User: The target is a DNA-binding response regulator of the OmpR family from Brevundimonas.

Target sequence: MENYLAAILTPAGKRRLDLTLTEFRILAHMVRTPLRVFSRSEIMQACFPNQSVLERTIDSHVSHLRRKLDAADAAGLLTNVRGVGYRLEAEV

Starting nanobody, numbered sequentially: QVKLQQSGGGLVQPGGSLRLSCAASESIANVVAVGWYRQAPGNQRELVATIIINRLEVYADSVKGRFTISRDNAKNTVYLQMNNLEPGDTAVYYCNLELYPNRRNSENYWGQGTQVTVSS

Backbone model:
Amino acid sequence: MENYLAAILTPAGKRRLDLTLTEFRILAHMVRTPLRVFSRSEIMQACFPNQSVLERTIDSHVSHLRRKLDAADAAGLLTNVRGVGYRLEAEV
Amino acid sequence: QVKLQQSGGGLVQPGGSLRLSCAASESIANVVAVGWYRQAPGNQRELVATIIINRLEVYADSVKGRFTISRDNAKNTVYLQMNNLEPGDTAVYYCNLELYPNRRNSENYWGQGTQVTVSS
């Protein structure tokens, strides 16, 4: 039984991602519109409604998410677009 | 234009299973995303499961461990296997393909919708 919320698909099989609730909320929001650059403000509004959070807090969560993606052989999937925000990359 | 034809819905008892299919009129090998969404009366359409760039698989928390998305590129078909169904899974299910034919424009294609009803 496959009991996970997110996984990276590799030629060798699936690698499950062990995400915190916050990391998952960010990822789940971004997957709805792949390749779109999401500003920190958009991430805050979507993932932390009714909360006052600092942009550094968003950067910390994204850094942890990126590190987990890197460890699952998905380096480069989540990138920082300097001065704009974050994006899920695709090979097009 | 890509056309999506859905099949496989229906009425099922709680605890039952259904397999939804979504056949595309063109190759799906190079699409950016394939996915399933659902909409119950009075609610917004919500993500159920998606495969992004053939690298990332994501599920809604409400279907964790019960639903499985898959694709068969040779048949240009996306599937949703739904096990251990609950009344809360009752909705119209839509398949979605997202393409970027160029870097500036996205194209979204939606199936016609398939009713799934889970009722005792």

Reply: All structures here are computer models, and all effects on binding are predicted from their interfaces rather than measured.

User: What does the nanobody mutation I52L do in the first step?

Reply: It gives a predicted gain, so this variant becomes the parent. In CDR2, isoleucine lies against target V31 and P34, whereas leucine touches P34 and L88. Branching farther from the backbone may help it reach into this hydrophobic patch. Binder V32, I53 and R55 also pick up contacts with target A90, V92 and I8, respectively.

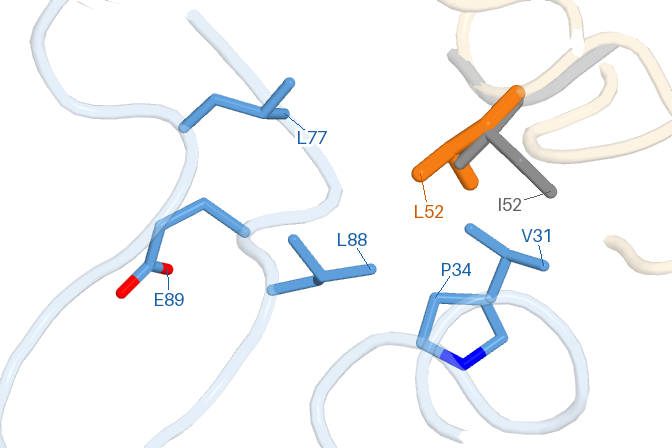
I52L near target V31, P34 and L88, with the old side chain gray, the new one orange and target residues blue. These views use one predicted model apiece and draw its polar contacts as dashes; a bond that most other predictions lack is treated as absent in the text.

User: What about R55I?

Reply: The predicted loss is large. This CDR2 arginine touches target I8, pairs backbone to backbone with L9 and hydrogen-bonds to the backbone of D73. With isoleucine, the complex has no reliable model. A short, nonpolar side chain cannot supply the bond to D73, which may be part of the reason.

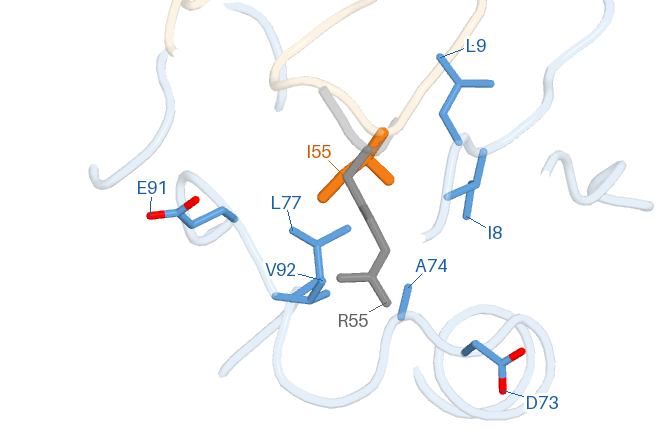
R55I with target I8, L9 and D73.

User: How does A33S fare?

Reply: Predicted binding is essentially unchanged, so the parent stays. The CDR1 alanine has no consistent contact with the target, and serine only grazes target P34. Its added hydroxyl seems to find nothing useful to do.

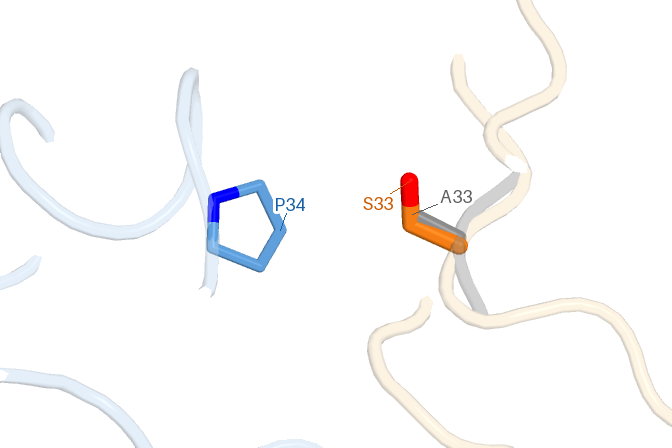
A33S beside target P34.

User: And N54G?

Reply: The prediction stays level, and the mutation is not kept. Asparagine and glycine both just brush target L9, suggesting that this CDR2 side chain contributes little. Binder R55 loses its contact with target I8 at no apparent cost.

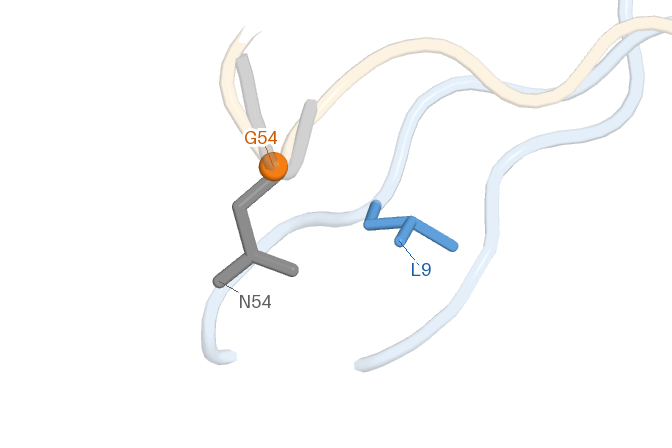
N54G beside target L9.

User: What happens with L56I?

Reply: It brings a large predicted loss. The CDR2 leucine nestles among target I8, L27 and L77, while the isoleucine variant yields no dependable binding arrangement. The two residues are equal in size and similarly hydrophobic, so this pocket probably selects for shape.

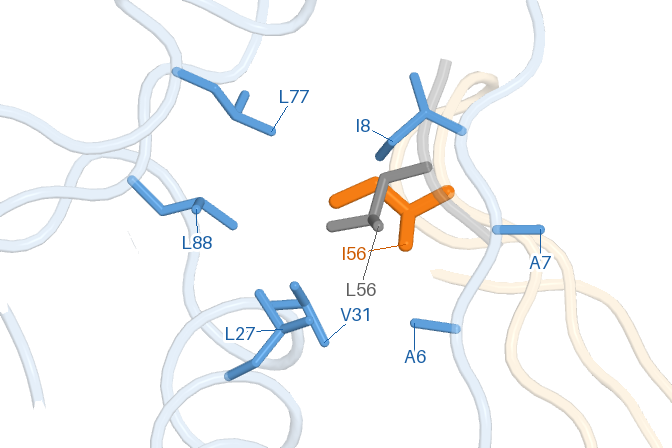
L56I among target I8, L27 and L77.

User: What does Y59P do?

Reply: Predicted binding falls sharply. The CDR2 tyrosine rests on target Y4, and its backbone hydrogen-bonds to that of L5. Proline touches L5 but keeps neither interaction, and binder E57 loses its hydrogen bond to target Y4. Lacking both an aromatic ring and a backbone NH, proline seems poorly suited to lying along this stretch of the target.

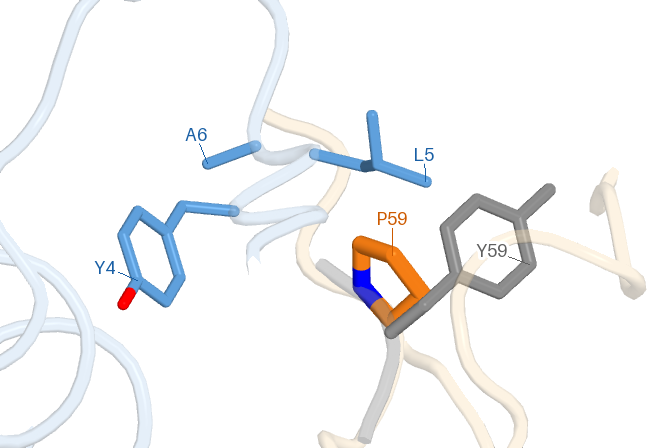
Y59P with target Y4, L5 and A6.

User: How about Y100L?

Reply: It is neutral in the predictions and is not carried forward. In CDR3, tyrosine contacts target P34 and L35 and hydrogen-bonds to the P34 backbone. Leucine keeps only the L35 contact, which suggests that the interactions with P34 are dispensable at this position.

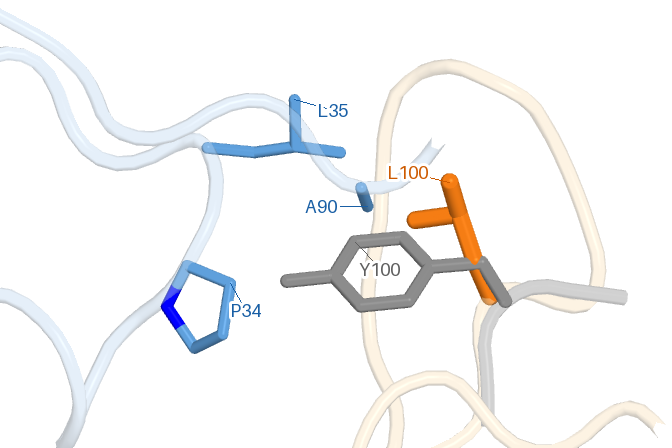
Y100L near target P34 and L35.

User: What comes of I53V?

Reply: There is no real predicted change, so isoleucine stays. It touches target A90 and V92 from CDR2, while the shorter valine reaches only A90. V92 is the end of the target chain shown, and contact there appears to matter little.

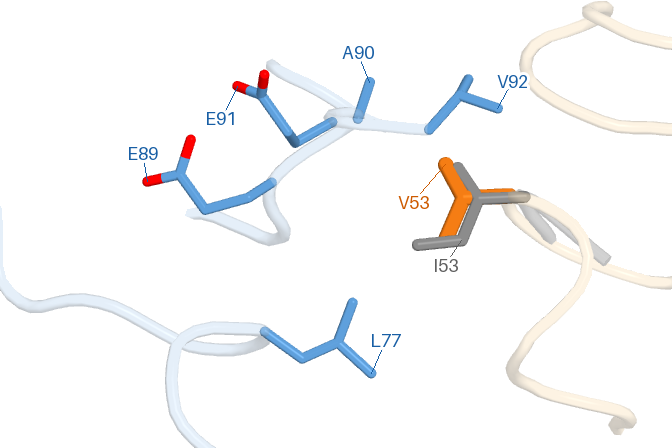
I53V with target A90 and V92.

User: And L56V?

Reply: The result is a large predicted loss. Leucine's packing with target I8, L27 and L77 gives way to a complex that cannot be modelled with confidence. Valine is shorter and, like isoleucine, branches next to the backbone, so it may fail to fill the pocket.

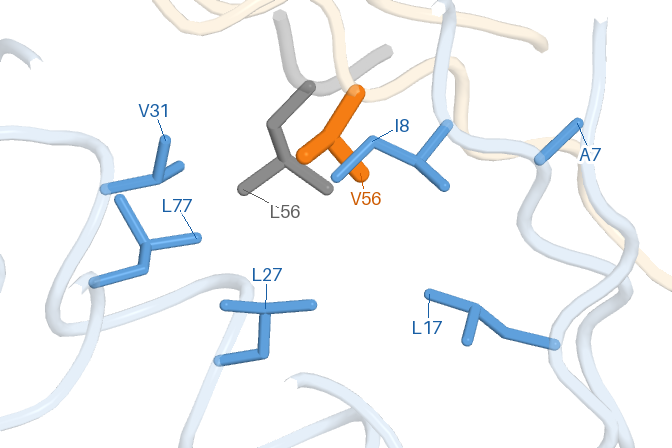
L56V among target I8, L27 and L77.

User: What does L56F give?

Reply: This also produces a large predicted loss. Phenylalanine keeps leucine's contacts with target I8, L27 and L77 and adds L17 and L69, but the nanobody shifts. Despite some new contacts elsewhere, binder V32 leaves target P34 and A90, and binder T50 leaves target V31. The ring seems to fit only at the expense of the surrounding interface.

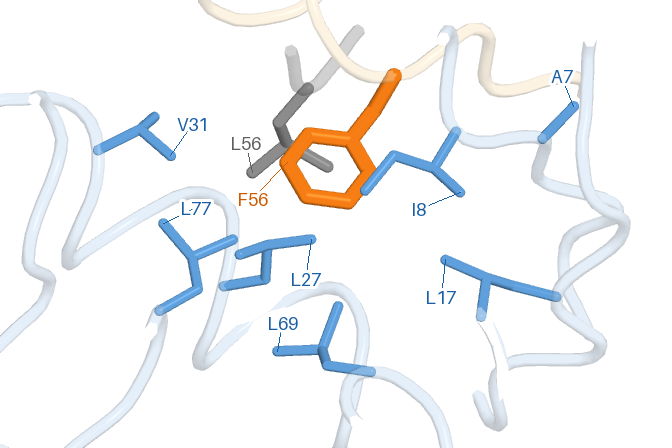
L56F among target I8, L17, L27, L69 and L77.

User: How does Y59H compare with the parent?

Reply: It shows a steep predicted loss. Histidine preserves the backbone bond to target L5 but lacks tyrosine's packing on Y4, which binder L47 now contacts. Binder R55 and L56 lose touch with target I8, and binder E46 comes close to the like charge of target E2. The backbone bond alone is apparently not enough.

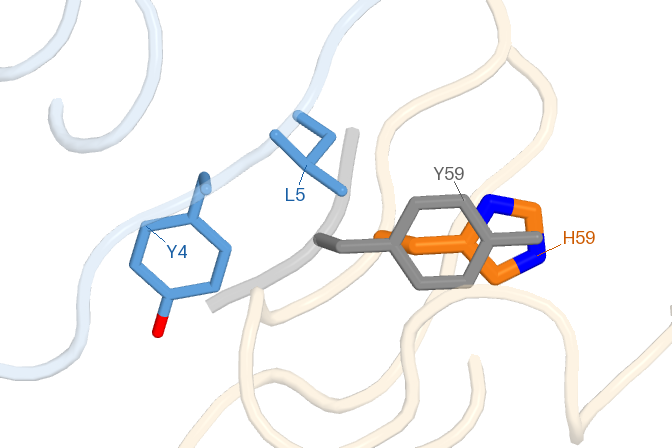
Y59H with target Y4 and L5.

User: What about E98D?

Reply: Predicted binding holds steady, and the parent is retained. The CDR3 glutamate lies against target P34, which the shorter aspartate hardly reaches. The charge is the same, and that packing alone seems to count for little.

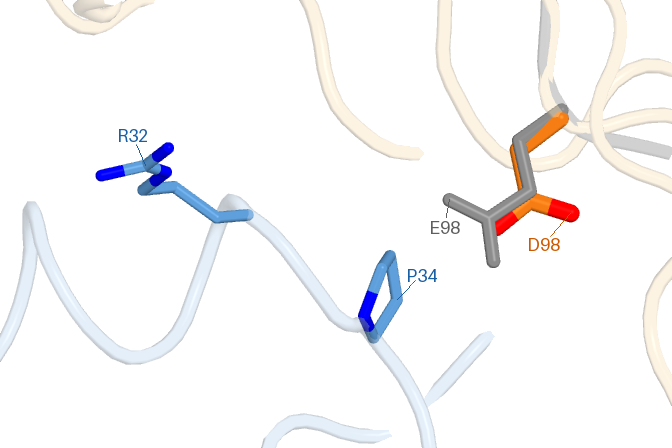
E98D near target R32 and P34.

User: What is the effect of L56N?

Reply: A large predicted loss follows. Asparagine is close to leucine in shape, but no trustworthy complex emerges. Its polar amide would face target I8, L27 and L77, whose side chains suit leucine and offer no hydrogen-bond partners.

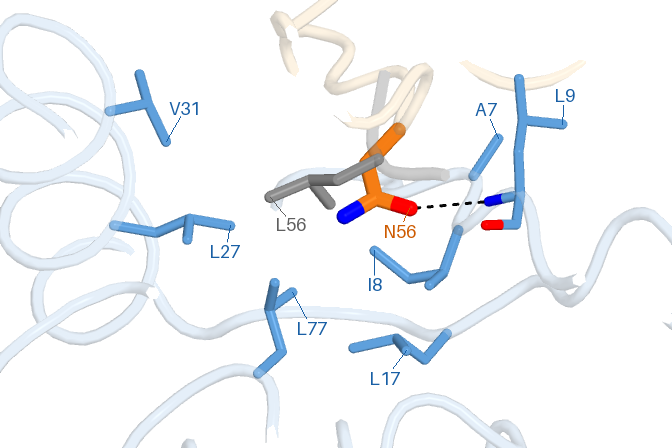
L56N among target I8, L27 and L77.

User: And Y100F?

Reply: It makes no appreciable predicted difference, so tyrosine remains. Without the hydroxyl, the hydrogen bond to target P34 goes, as does the packing there, while contact with L35 persists. Together with Y100L, this suggests that various hydrophobic side chains can serve here.

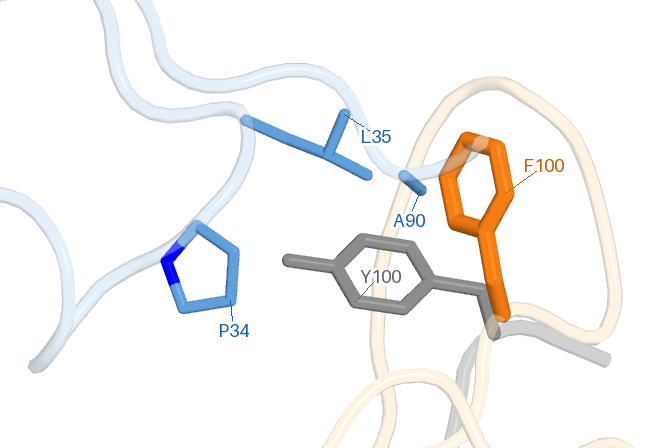
Y100F near target P34 and L35.

User: How does L56W do?

Reply: The predictions show a heavy loss, with no well-defined placement of the nanobody. Tryptophan's double ring is probably too bulky for the space leucine occupies between target I8, L27 and L77, in keeping with the shift seen for phenylalanine.

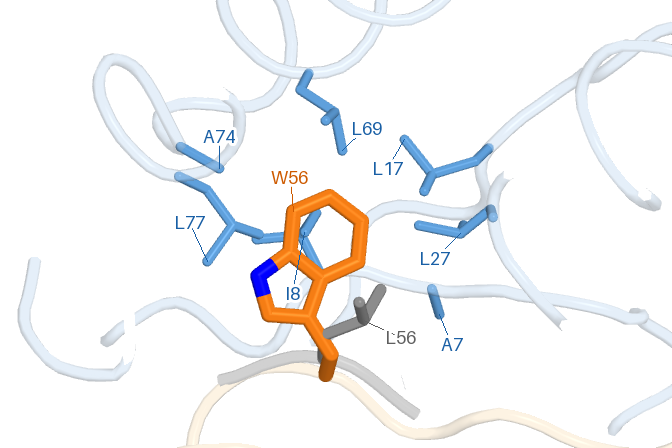
L56W overlaid on the parent's pose, with target I8, L27 and L77.

User: What about L56K?

Reply: Here too the predicted loss is large, and the binding arrangement is uncertain. Lysine would bring a positive charge to where leucine meets target I8, L27 and L77. Shedding water to enter such nonpolar surroundings is likely to be costly.

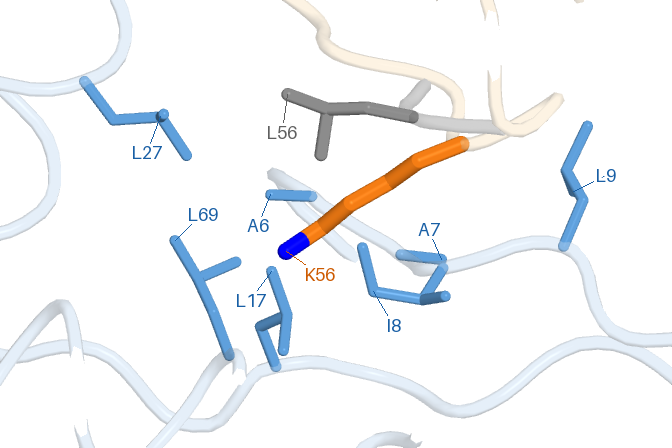
L56K overlaid on the parent's pose, with target I8, L17 and L27.

User: What happens with L52F?

Reply: It causes a large predicted loss. Leucine fits against target P34 and L88, but the phenylalanine variant has no convincing modelled complex. Since both isoleucine and leucine are accommodated, the larger, rigid ring may simply crowd this patch.

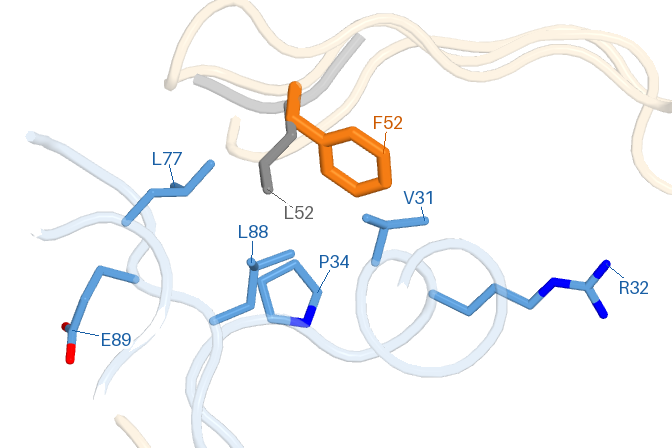
L52F with target V31, P34 and L88.

User: How does Y59W turn out?

Reply: Predicted binding drops a long way. Tryptophan keeps the backbone bond to target L5 but loses the packing on Y4. The nanobody shifts, bringing its L47, V58 and A60 against target Y4, while its V32, T50 and L56 part from target A90, V31 and L77, respectively. All three replacements for Y59 give up its contact with target Y4, so that fit probably matters.

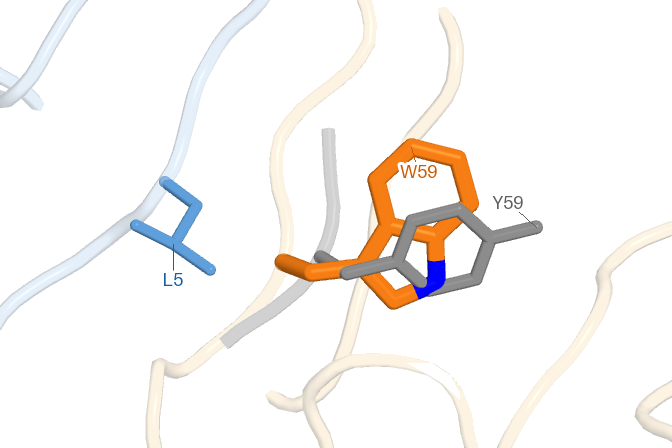
Y59W beside target L5, with the parent overlaid on the variant's pose.

User: What does E98Q do?

Reply: It earns a predicted gain and is kept. Glutamine retains glutamate's contact with target P34 and adds a hydrogen bond to the backbone of target R32. Its amide can donate a hydrogen to a backbone carbonyl, which charged glutamate and aspartate cannot, and this plausibly explains the improvement.

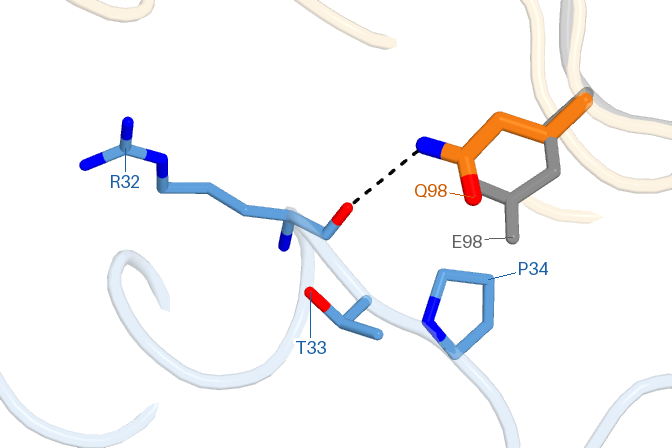
E98Q with target R32, T33 and P34.

User: Which design comes out best overall?

Reply: The nanobody carrying I52L and E98Q, which has a confidently modelled interface and a large predicted gain over the start.

Final sequence: QVKLQQSGGGLVQPGGSLRLSCAASESIANVVAVGWYRQAPGNQRELVATILINRLEVYADSVKGRFTISRDNAKNTVYLQMNNLEPGDTAVYYCNLQLYPNRRNSENYWGQGTQVTVSS

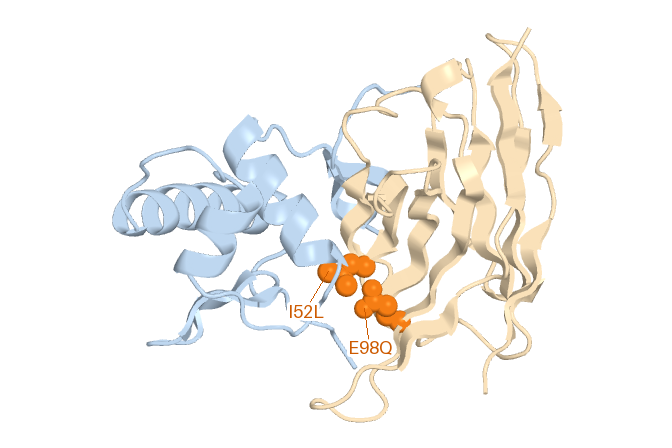
The whole final complex, with the target pale blue, the binder pale orange and the side chains changed by I52L and E98Q as orange spheres.

User: What does this target want from a binder?

Reply: The predictions favor a CDR2 that runs alongside the target's N-terminal stretch, with backbone hydrogen bonds from binder R55, E57 and Y59 to target L9, A7 and L5. They favor arginine at binder position 55, reaching the backbone of target D73, and tyrosine at 59, resting on target Y4. Binder E57 also forms a salt bridge with target K14, and binder V58 covers target F24, L27, A28 and V31, though neither is tested by mutation.

Hydrophobic fit appears to need precision. Leucine is preferred at binder position 56, among target I8, L27 and L77, and at 52, against target V31, P34 and L88. In CDR3, a neutral hydrogen-bond donor at 98 suits the backbone of target R32. Binder positions 33, 53, 54 and 100 tolerate the substitutions tried without improving.

The predictions argue against beta-branched, aromatic, polar or charged replacements at 56, phenylalanine at 52, isoleucine at 55, and proline, histidine or tryptophan at 59.